Interviewer: The target is a Natterin-3-like protein from Chelicerata: MSGIPPYGYQSVYPSAPSMYPSQGFVPPPTPGARMFRPVVEWRDASSGAVPVANPVIGGHDVNSEPLYIGSTEIDGDLVPGKVVQSHRCCYVAYAGREHSSRIYHVLVNPSNCELVWQHSSHGKVPTGAIQGGRTADGEPLYIGRHYHDGSLTVGKIHPSHGRLYISFGGEEVPYSEYEVLCCKHVPLM

The starting design is an 87-residue minibinder: MTEKLALNDANILQLIKEGDKYAIMLTEYVKGGPNPTGYLELTKEEYEKLKSYYENGKDEEIFEYLKEISTDDIDFEKNKELYLKYK

This is the structural model for those sequences.
């Protein structure tokens, strides 16, 4: 079976066995059988691709092109930044420079959680902030944005540095005040 | 009415109350891979217990309790280390 593509591509899959929506969900065992659920998800992508369903737009470029929220690995850090489809890459701020990668992750919101941008400053993030990455030693990096030279640009909030860093024009640009991507409500079903 | 309580400055762990629904949100709940933000639904009793541990400075008890009530393969020891380091 596995060696034969049956019809079209979609074989990803919940291995949708016999659990259709019309039947009662078998509840997990009592409280001790509980697992964390994602608020948002990250999808692998490359070369300017952005998933068709539910990608999160974080801002816009100087020419009004949408900037999607992405992340990529560099030197052991996982760093959030901006996906620029016309440039076919994700840009992240790191070590004083703007870095590009043709391979990246894209933030998606398949559960339609209510995401909001909230003001904060000096490395602080509001309750509900969505983690966009981490440093190599495990410090969480959050997703922020700020206007810069006509672009609403997405970057990393580095709490211990007290800064949002965006990438723009080859440079890493710091801001002490910024907006933070947050989940307004927990997506409880 | 939504009540959110960050348990440290870096928001690694957040208690949430929305009406009669309760949850805890964790910024790094999965070992390996991208760092997703996740949540666990709580009973009222679990919420109040975690809140009490926080209010009384019982940091060890917070993570031991999460380990007790969750069946995830989450590295709660690593999460505790991050919580304390960035508290």
């Amino acid at each position: 079976m596995s060696g034969i593509p049956p019809y079209g591509y979609q074989s990803v899959y919940p291995s949708a066995p016999s659990m259709y929506p019309s039947q009662g969900f078998v509840p997990p065992p009592t409280p001790g059988a509980r697992m964390f659920r994602p608020v948002v998800e990250w999808r692998d992508a490359s070369s300017g691709a952005v998933p068709v369903a539910n990608p999160v737009i974080g801002g816009h470029d100087v020419n009004s092109e949408p900037l999607y929220i992405g992340s990529t690995e560099i030197d052991g850090d996982l760093v959030p930044g901006k996906v620029v489809q016309s440039h076919r890459c994700c840009y992240v701020a790191y070590a004083g420079r703007e870095h590009s990668s043709r391979i990246y992750h894209v933030l998606v919101n398949p559960s339609n959680c209510e995401l909001v941008w909230q003001h904060s400053s000096h490395g602080k993030v509001p309750t509900g902030a969505i983690q966009g990455g981490r440093t190599a030693d495990g410090e969480p990096l959050y997703i922020g944005r700020h206007y810069h030279d006509g672009s609403l640009t997405v970057g990393k909030i580095h709490p211990s540095h007290g800064r949002l860093y965006i990438s723009f024009g080859g440079e890493e640009v710091p801001y002490s005040e910024y907006e933070v991507l947050c989940c307004k409500h927990v997506p409880l079903m | 009415m939504t009540e959110k309580l960050a348990l440290n400055d870096a928001n690694i762990l957040q208690l949430i109350k929305e009406g009669d629904k309760y949850a805890i949100m964790l910024t790094e709940y999965v070992k390996g891979g991208p760092n997703p933000t996740g949540y666990l639904e709580l009973t009222k009793e679990e919420y109040e217990k975690l809140k009490s541990y926080y209010e009384n400075g019982k940091d060890e008890e917070i993570f031991e309790y999460l380990k007790e009530i969750s069946t995830d393969d989450i590295d709660f020891e690593k999460n505790k280390e991050l919580y304390l380091k960035y508290k």

How does it sit?

Designer: Binder Thr37 and Tyr39 pair backbones with a target strand at Val39 and Arg37. Several binder side chains gather around target Phe36, while others reach the loops around Thr127, Gly138 and Leu188. These structures and all outcomes come from computed predictions, with nothing measured at the bench.

Interviewer: The opening round changes binder alanine 23 to glycine, tyrosine 29 to histidine and serine 70 to asparagine. What happens?

Designer: The combination is inferior by the score. Asn70 rests against target Arg34 and Phe36 but loses serine's hydrogen bond to the Arg34 backbone. The other two positions hardly meet the target, though glycine could loosen its strand.

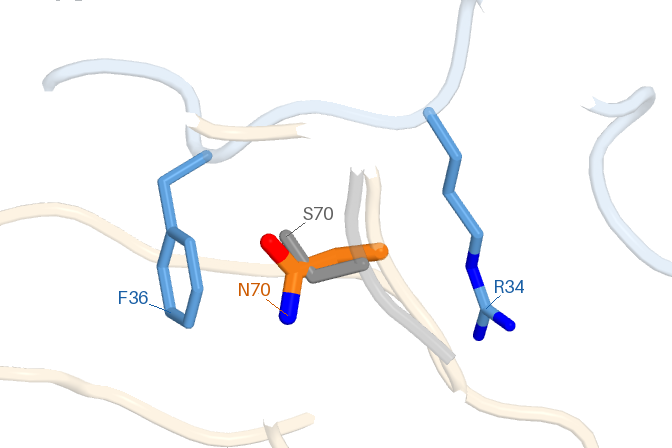
Serine 70 to asparagine near target Arg34 and Phe36, with the old binder overlaid on the new pose; close-ups show old side chains gray, new ones orange and target residues blue. The close-ups each come from a single predicted structure, whose polar contacts are dashed; the description keeps to bonds found in a majority of the models.

Interviewer: And glycine 38 to asparagine with leucine 82 to arginine?

Designer: They are expected to help, and make the current lead. On the pairing strand, Asn38 lies against target Phe36, Arg37 and Pro38, which glycine only grazed. In a binder helix, Arg82 trades leucine's contact with target Gly138 for a hydrogen bond to Gln131. Either could explain the gain.

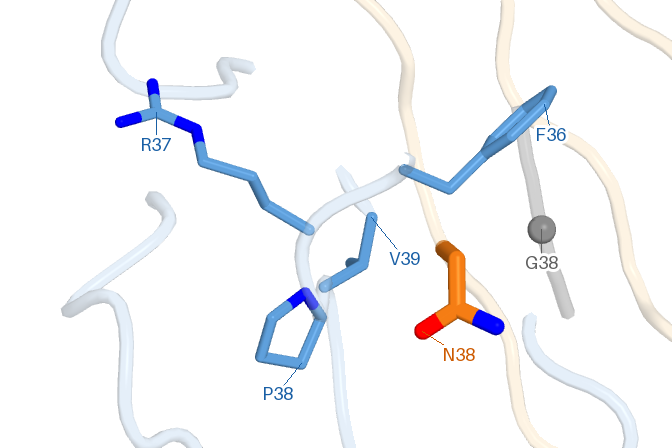
Glycine 38 to asparagine beside target Phe36 through Val39.

Interviewer: What about asparagine 11 to glutamine, asparagine 38 to serine and threonine 71 to isoleucine?

Designer: The score is about level, so the lead stays. Gln11 keeps the hydrogen bonds to the backbone of target Pro126 and Gly128. The smaller Ser38 retains only target Phe36, while Ile71 adds contact with target Met35.

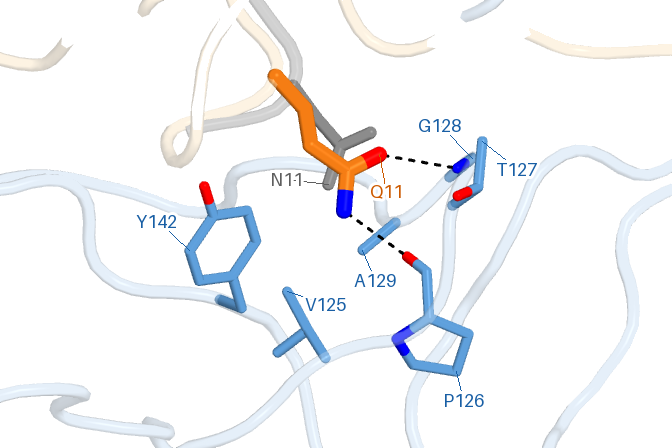
Asparagine 11 to glutamine by target Val125 through Ala129 and Tyr142.

Interviewer: Glutamine 14 to tyrosine, isoleucine 24 to methionine and proline 34 to tyrosine?

Designer: This set is expected to hurt. Tyr14 loses glutamine's hydrogen bond to the target Gly128 backbone, while Met24 still meets target Phe36. Binder Pro34 nestles against target Trp42, Leu78 and His105, but tyrosine keeps only Trp42, so the compact ring may fit better.

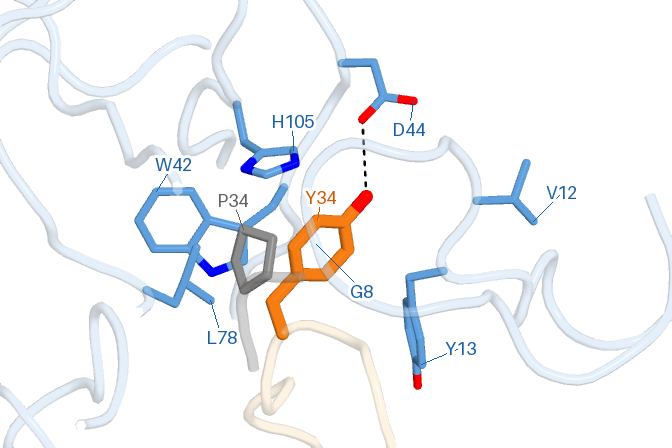
Proline 34 to tyrosine near target Trp42, Leu78 and His105.

Interviewer: How does asparagine 11 to tyrosine fare alone?

Designer: It makes little difference. The ring spreads along the target loop from Val125 to Ala129, and one backbone partner, Val125, replaces Pro126 and Gly128 for hydrogen bonding. This binder position appears tolerant.

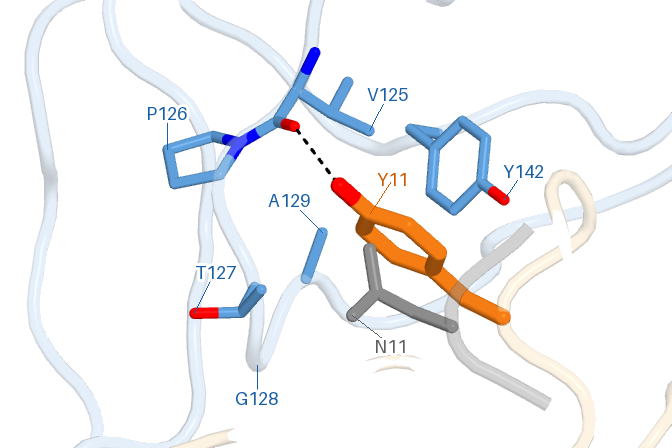
Asparagine 11 to tyrosine along target Val125 through Ala129.

Interviewer: Next, lysine 4 to isoleucine, leucine 5 to glutamate and valine 30 to isoleucine?

Designer: The result is superior by the score and becomes the current lead. Ile4 keeps contact with target Thr127 and Lys184 but gives up lysine's hydrogen bonds. Its branched shape suits a strand, and removing a positive charge beside Lys184 may be useful. Glu5 has no lasting contact, while the Ile30 backbone gains a hydrogen bond to target Arg134. The credit can't be divided.

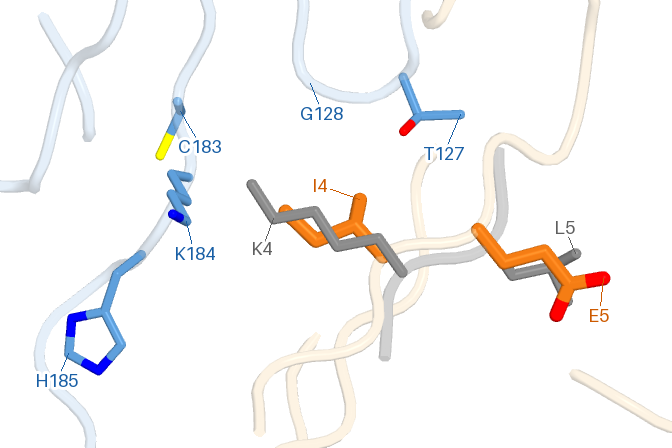
Lysine 4 to isoleucine and leucine 5 to glutamate near target Thr127 and Lys184.

Interviewer: Then isoleucine 4 to valine, glutamate 18 to histidine and lysine 21 to glutamate?

Designer: No real change is predicted. Val4 stays on target Thr127, adding a backbone hydrogen bond, but leaves Lys184. His18 leans on target His185 where glutamate hydrogen-bonded, and Glu21 keeps target Leu188 without Met189.

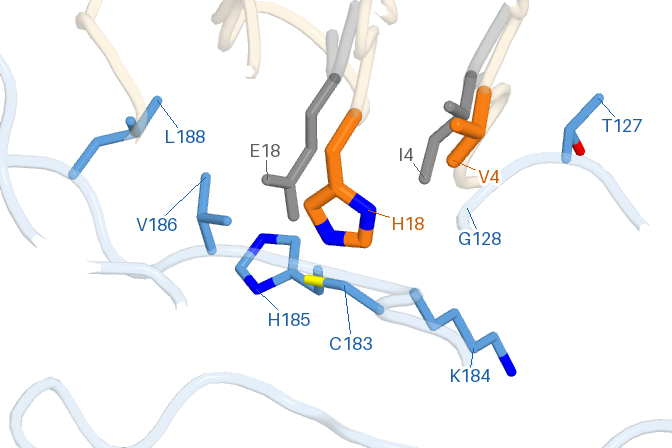
Isoleucine 4 to valine and glutamate 18 to histidine near target Thr127, Lys184 and His185.

Interviewer: Alanine 10 to valine with leucine 42 to isoleucine?

Designer: They roughly tie with the lead. Val10 adds contact with target Pro140 and preserves its backbone hydrogen bonds to Gln131 and Tyr142. Either side chain at binder position 42 merely brushes target Arg34.

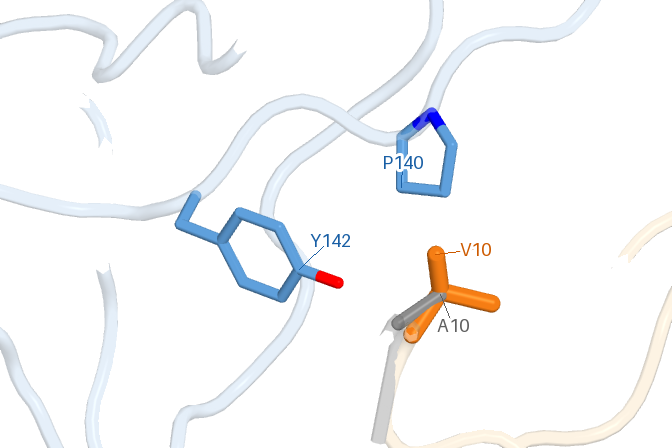
Alanine 10 to valine beside target Pro140 and Tyr142.

Interviewer: What does asparagine 79 to threonine do?

Designer: It is expected to help, and joins the current lead. Neither side chain at this binder helix position makes lasting contact with the target, so the contacts don't explain the gain.

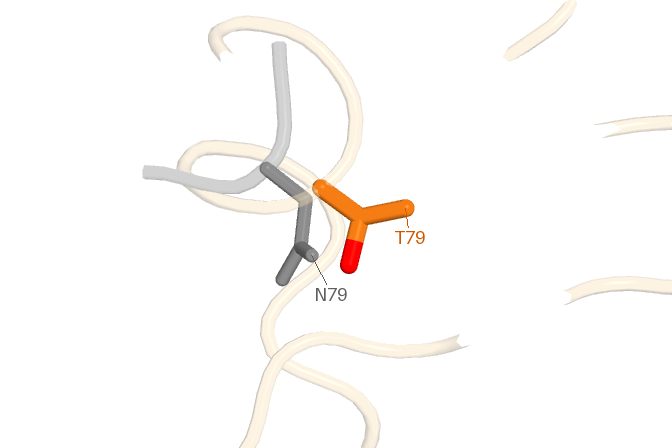
Asparagine 79 to threonine, with no target residue near enough to draw.

Interviewer: And arginine 82 to histidine?

Designer: The score hardly moves. His82 keeps arginine's hydrogen bond to the target Gly138 backbone but drops the one to Gln131, which therefore seems dispensable here.

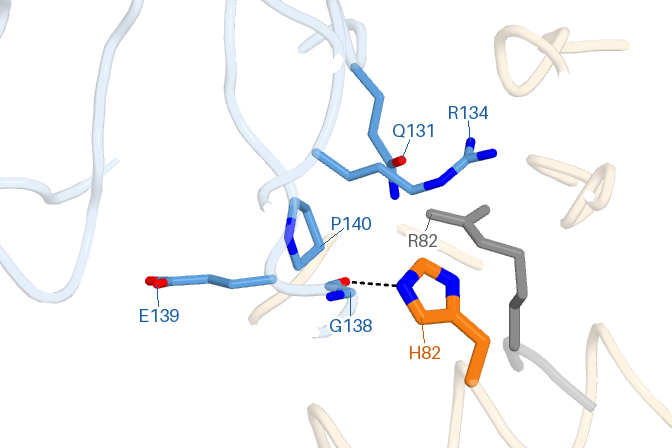
Arginine 82 to histidine near target Gln131 and Gly138.

Interviewer: Glutamate 18 to serine?

Designer: That is about even too. Serine loses the hydrogen bond to target His185, but binder Thr2 picks one up, perhaps compensating.

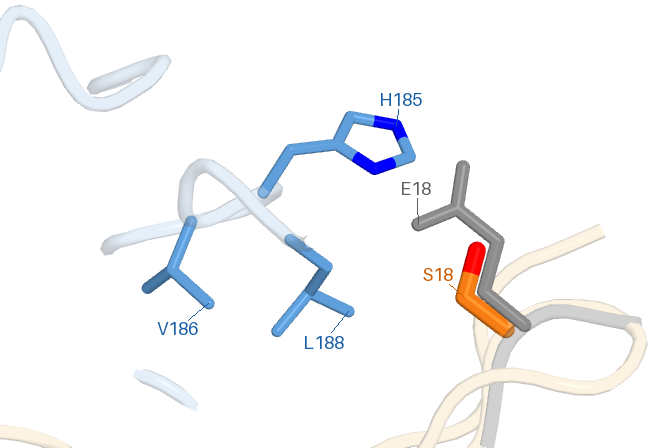
Glutamate 18 to serine near target His185, Val186 and Leu188.

Interviewer: Glutamate 68 to arginine?

Designer: The prediction is essentially unchanged. Both side chains only skim target Thr30 and Ala33, which may be why reversing the charge matters so little.

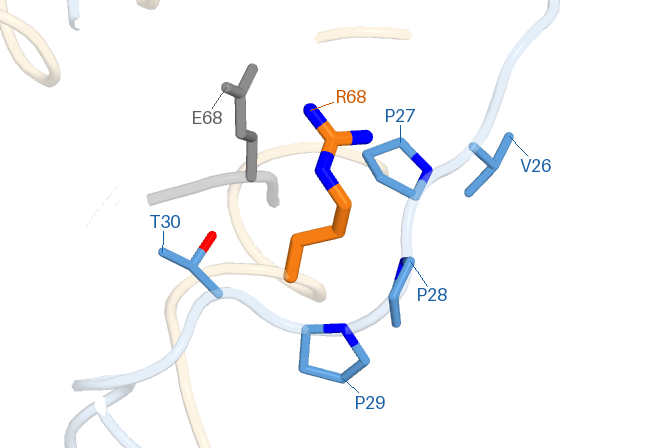
Glutamate 68 to arginine near target Val26 through Thr30.

Interviewer: How about leucine 42 to tyrosine with aspartate 72 to leucine?

Designer: That pair is far inferior by the score. Tyr42 presses on target Arg34, which leucine only brushed. Leu72 still meets target Phe36 but loses Met35 and aspartate's hydrogen bond to the Phe36 backbone, which a hydrocarbon side chain cannot make. Binder Ile74 also comes off Phe36. Either edit could be responsible.

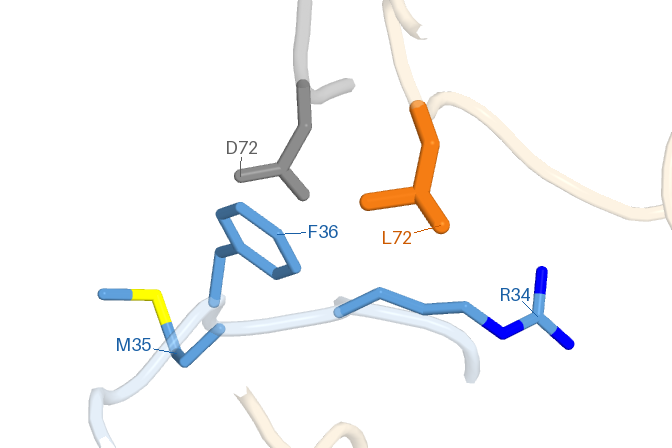
Aspartate 72 to leucine beside target Arg34, Met35 and Phe36.

Interviewer: Glutamate 68 to serine, threonine 71 to asparagine and tyrosine 86 to leucine?

Designer: Together they come out level. Ser68 has no lasting contact, and Asn71 leaves target Ala33 but keeps its backbone pairing with Arg34. Leu86 retains only target Pro140, shedding tyrosine's hydrogen bonds to the Gly138 and Glu139 backbone at no evident net cost.

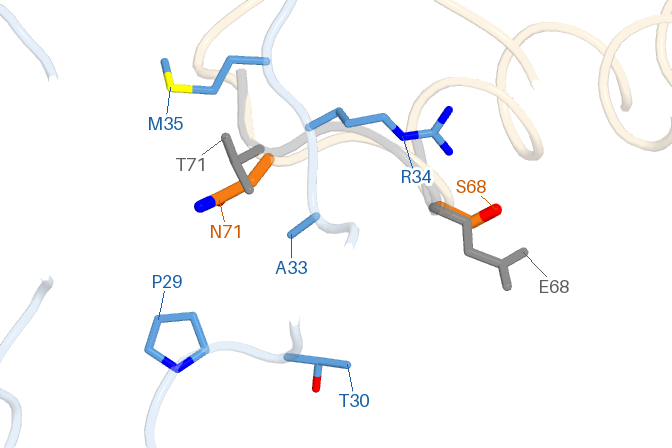
Threonine 71 to asparagine and glutamate 68 to serine near target Thr30, Ala33 and Arg34.

Interviewer: Tyrosine 29 to tryptophan with lysine 85 to methionine?

Designer: Neither gain nor loss is expected. The larger Trp29 settles against target Arg134 and Gly138, while Met85 loses lysine's hydrogen bond to the target Asp137 backbone. Binder Tyr86 also loses bonds to that loop, so the effects may cancel.

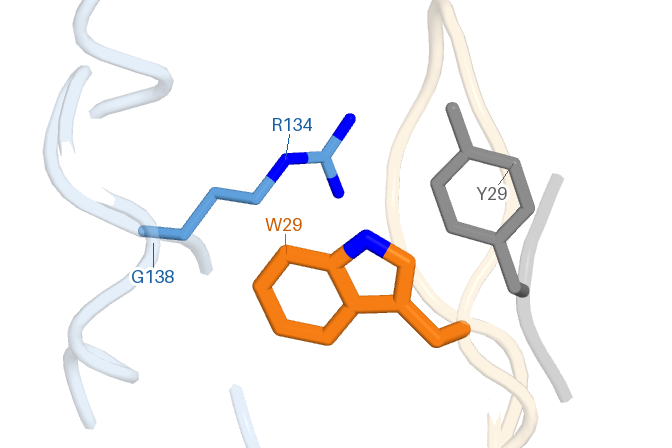
Tyrosine 29 to tryptophan beside target Arg134 and Gly138.

Interviewer: Isoleucine 16 to valine, leucine 40 to methionine and aspartate 72 to leucine?

Designer: These are expected to hurt. The shorter Val16 falls away from target Val186, while Met40 keeps target Arg34 and Phe36. Leu72 again loses the hydrogen bond, and binder Ile74 again leaves Phe36. The repetition casts suspicion on Leu72, though it never appears alone.

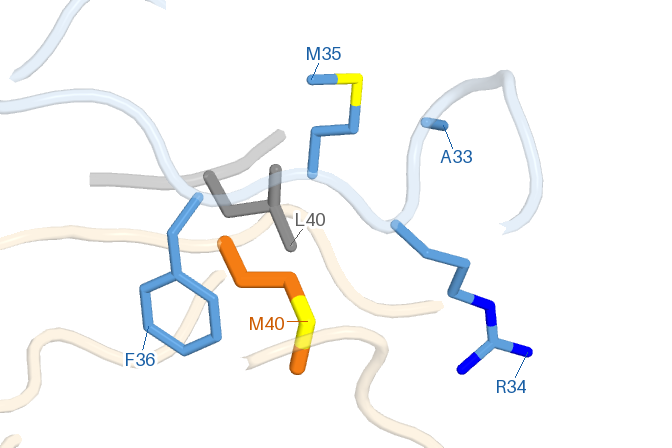
Leucine 40 to methionine beside target Ala33 through Phe36.

Interviewer: What of asparagine 35 to leucine?

Designer: By the score, it is inferior. Binder Asn35 hydrogen-bonds to target Gln131 and Arg134, whereas leucine just rests on Gly133 and Arg134. The backbones of binder Ile30 and Gly33 lose their bonds to Arg134 too. As this edit comes alone, it suggests that the amide organizes this loop against a polar patch.

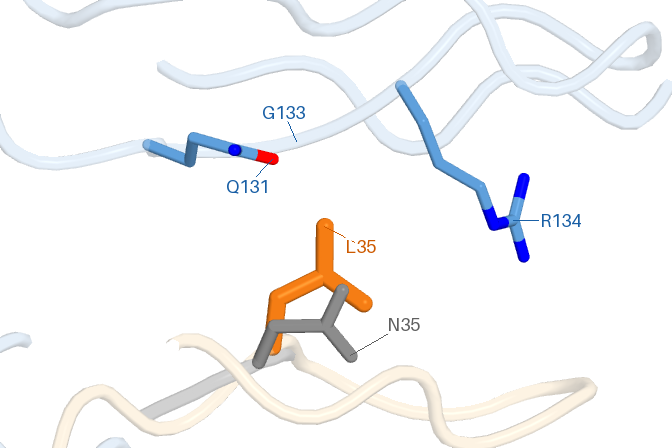
Asparagine 35 to leucine near target Gln131, Gly133 and Arg134.

Interviewer: And isoleucine 4 to threonine, alanine 6 to glycine and isoleucine 30 to histidine?

Designer: They are expected to hurt greatly. Thr4 loses target Lys184, and His30 loses the backbone bond to target Arg134, though both contacts also vanish in rounds that come out level. Gly6, like alanine, only grazes target Thr127 but might weaken its strand. The contacts don't account for so large a drop.

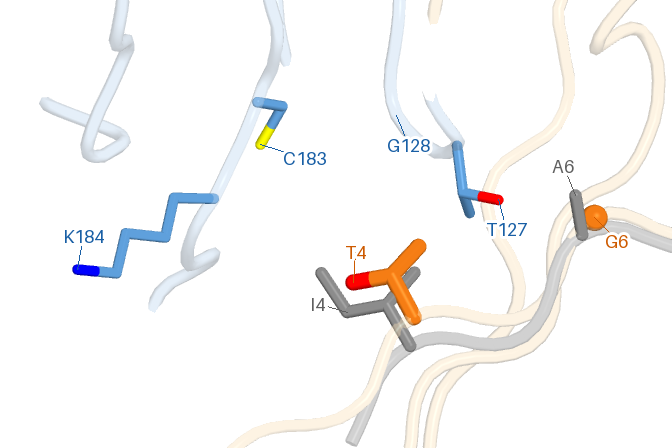
Isoleucine 4 to threonine and alanine 6 to glycine near target Thr127 and Lys184.

Interviewer: Which design is best overall?

Designer: The current lead, carrying Ile4, Glu5, Ile30, Asn38, Thr79 and Arg82. It is far superior to the start by the score, and its interface is predicted with confidence: MTEIEALNDANILQLIKEGDKYAIMLTEYIKGGPNPTNYLELTKEEYEKLKSYYENGKDEEIFEYLKEISTDDIDFEKTKERYLKYK

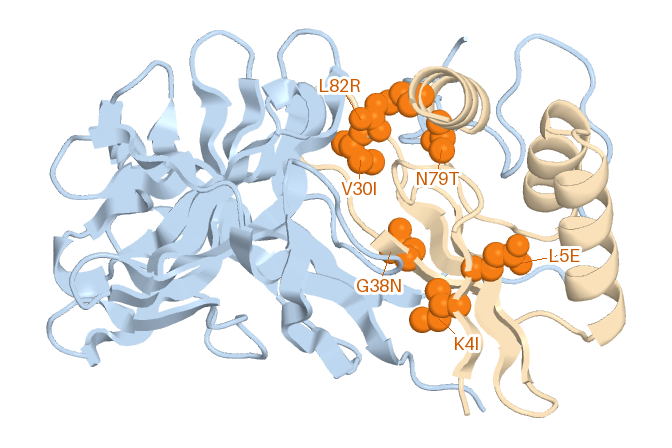
The final complex, with the target pale blue, the binder pale orange and side chains that differ from the start as orange spheres.

Interviewer: So what does this target want from a binder?

Designer: The predictions favor a strand paired with target Arg37 through Val40, with binder Tyr39 spanning across to target Val186 through Leu188. Hydrophobic binder Leu26, Leu40 and Ile74 gather on target Phe36, and acidic Glu41 and Glu46 form salt bridges with target Arg37 and Arg34. That describes the modelled interface, though most of those positions go untested.

The clearest side-chain preference is binder Asn35, hydrogen-bonding to target Gln131 and Arg134. Less certainly, since their edits come in groups, the predictions favor binder Asp72 for the target Phe36 backbone, compact Pro34 by target Trp42, and branched hydrophobic residues at binder positions 4 and 30. Thr79 is favored for reasons unseen, while binder positions 11, 18, 68 and 82 accept alternatives.

They argue against leucine in place of the hydrogen-bonding side chains at binder positions 35 and, probably, 72, and tentatively against new glycines in the binder's strands.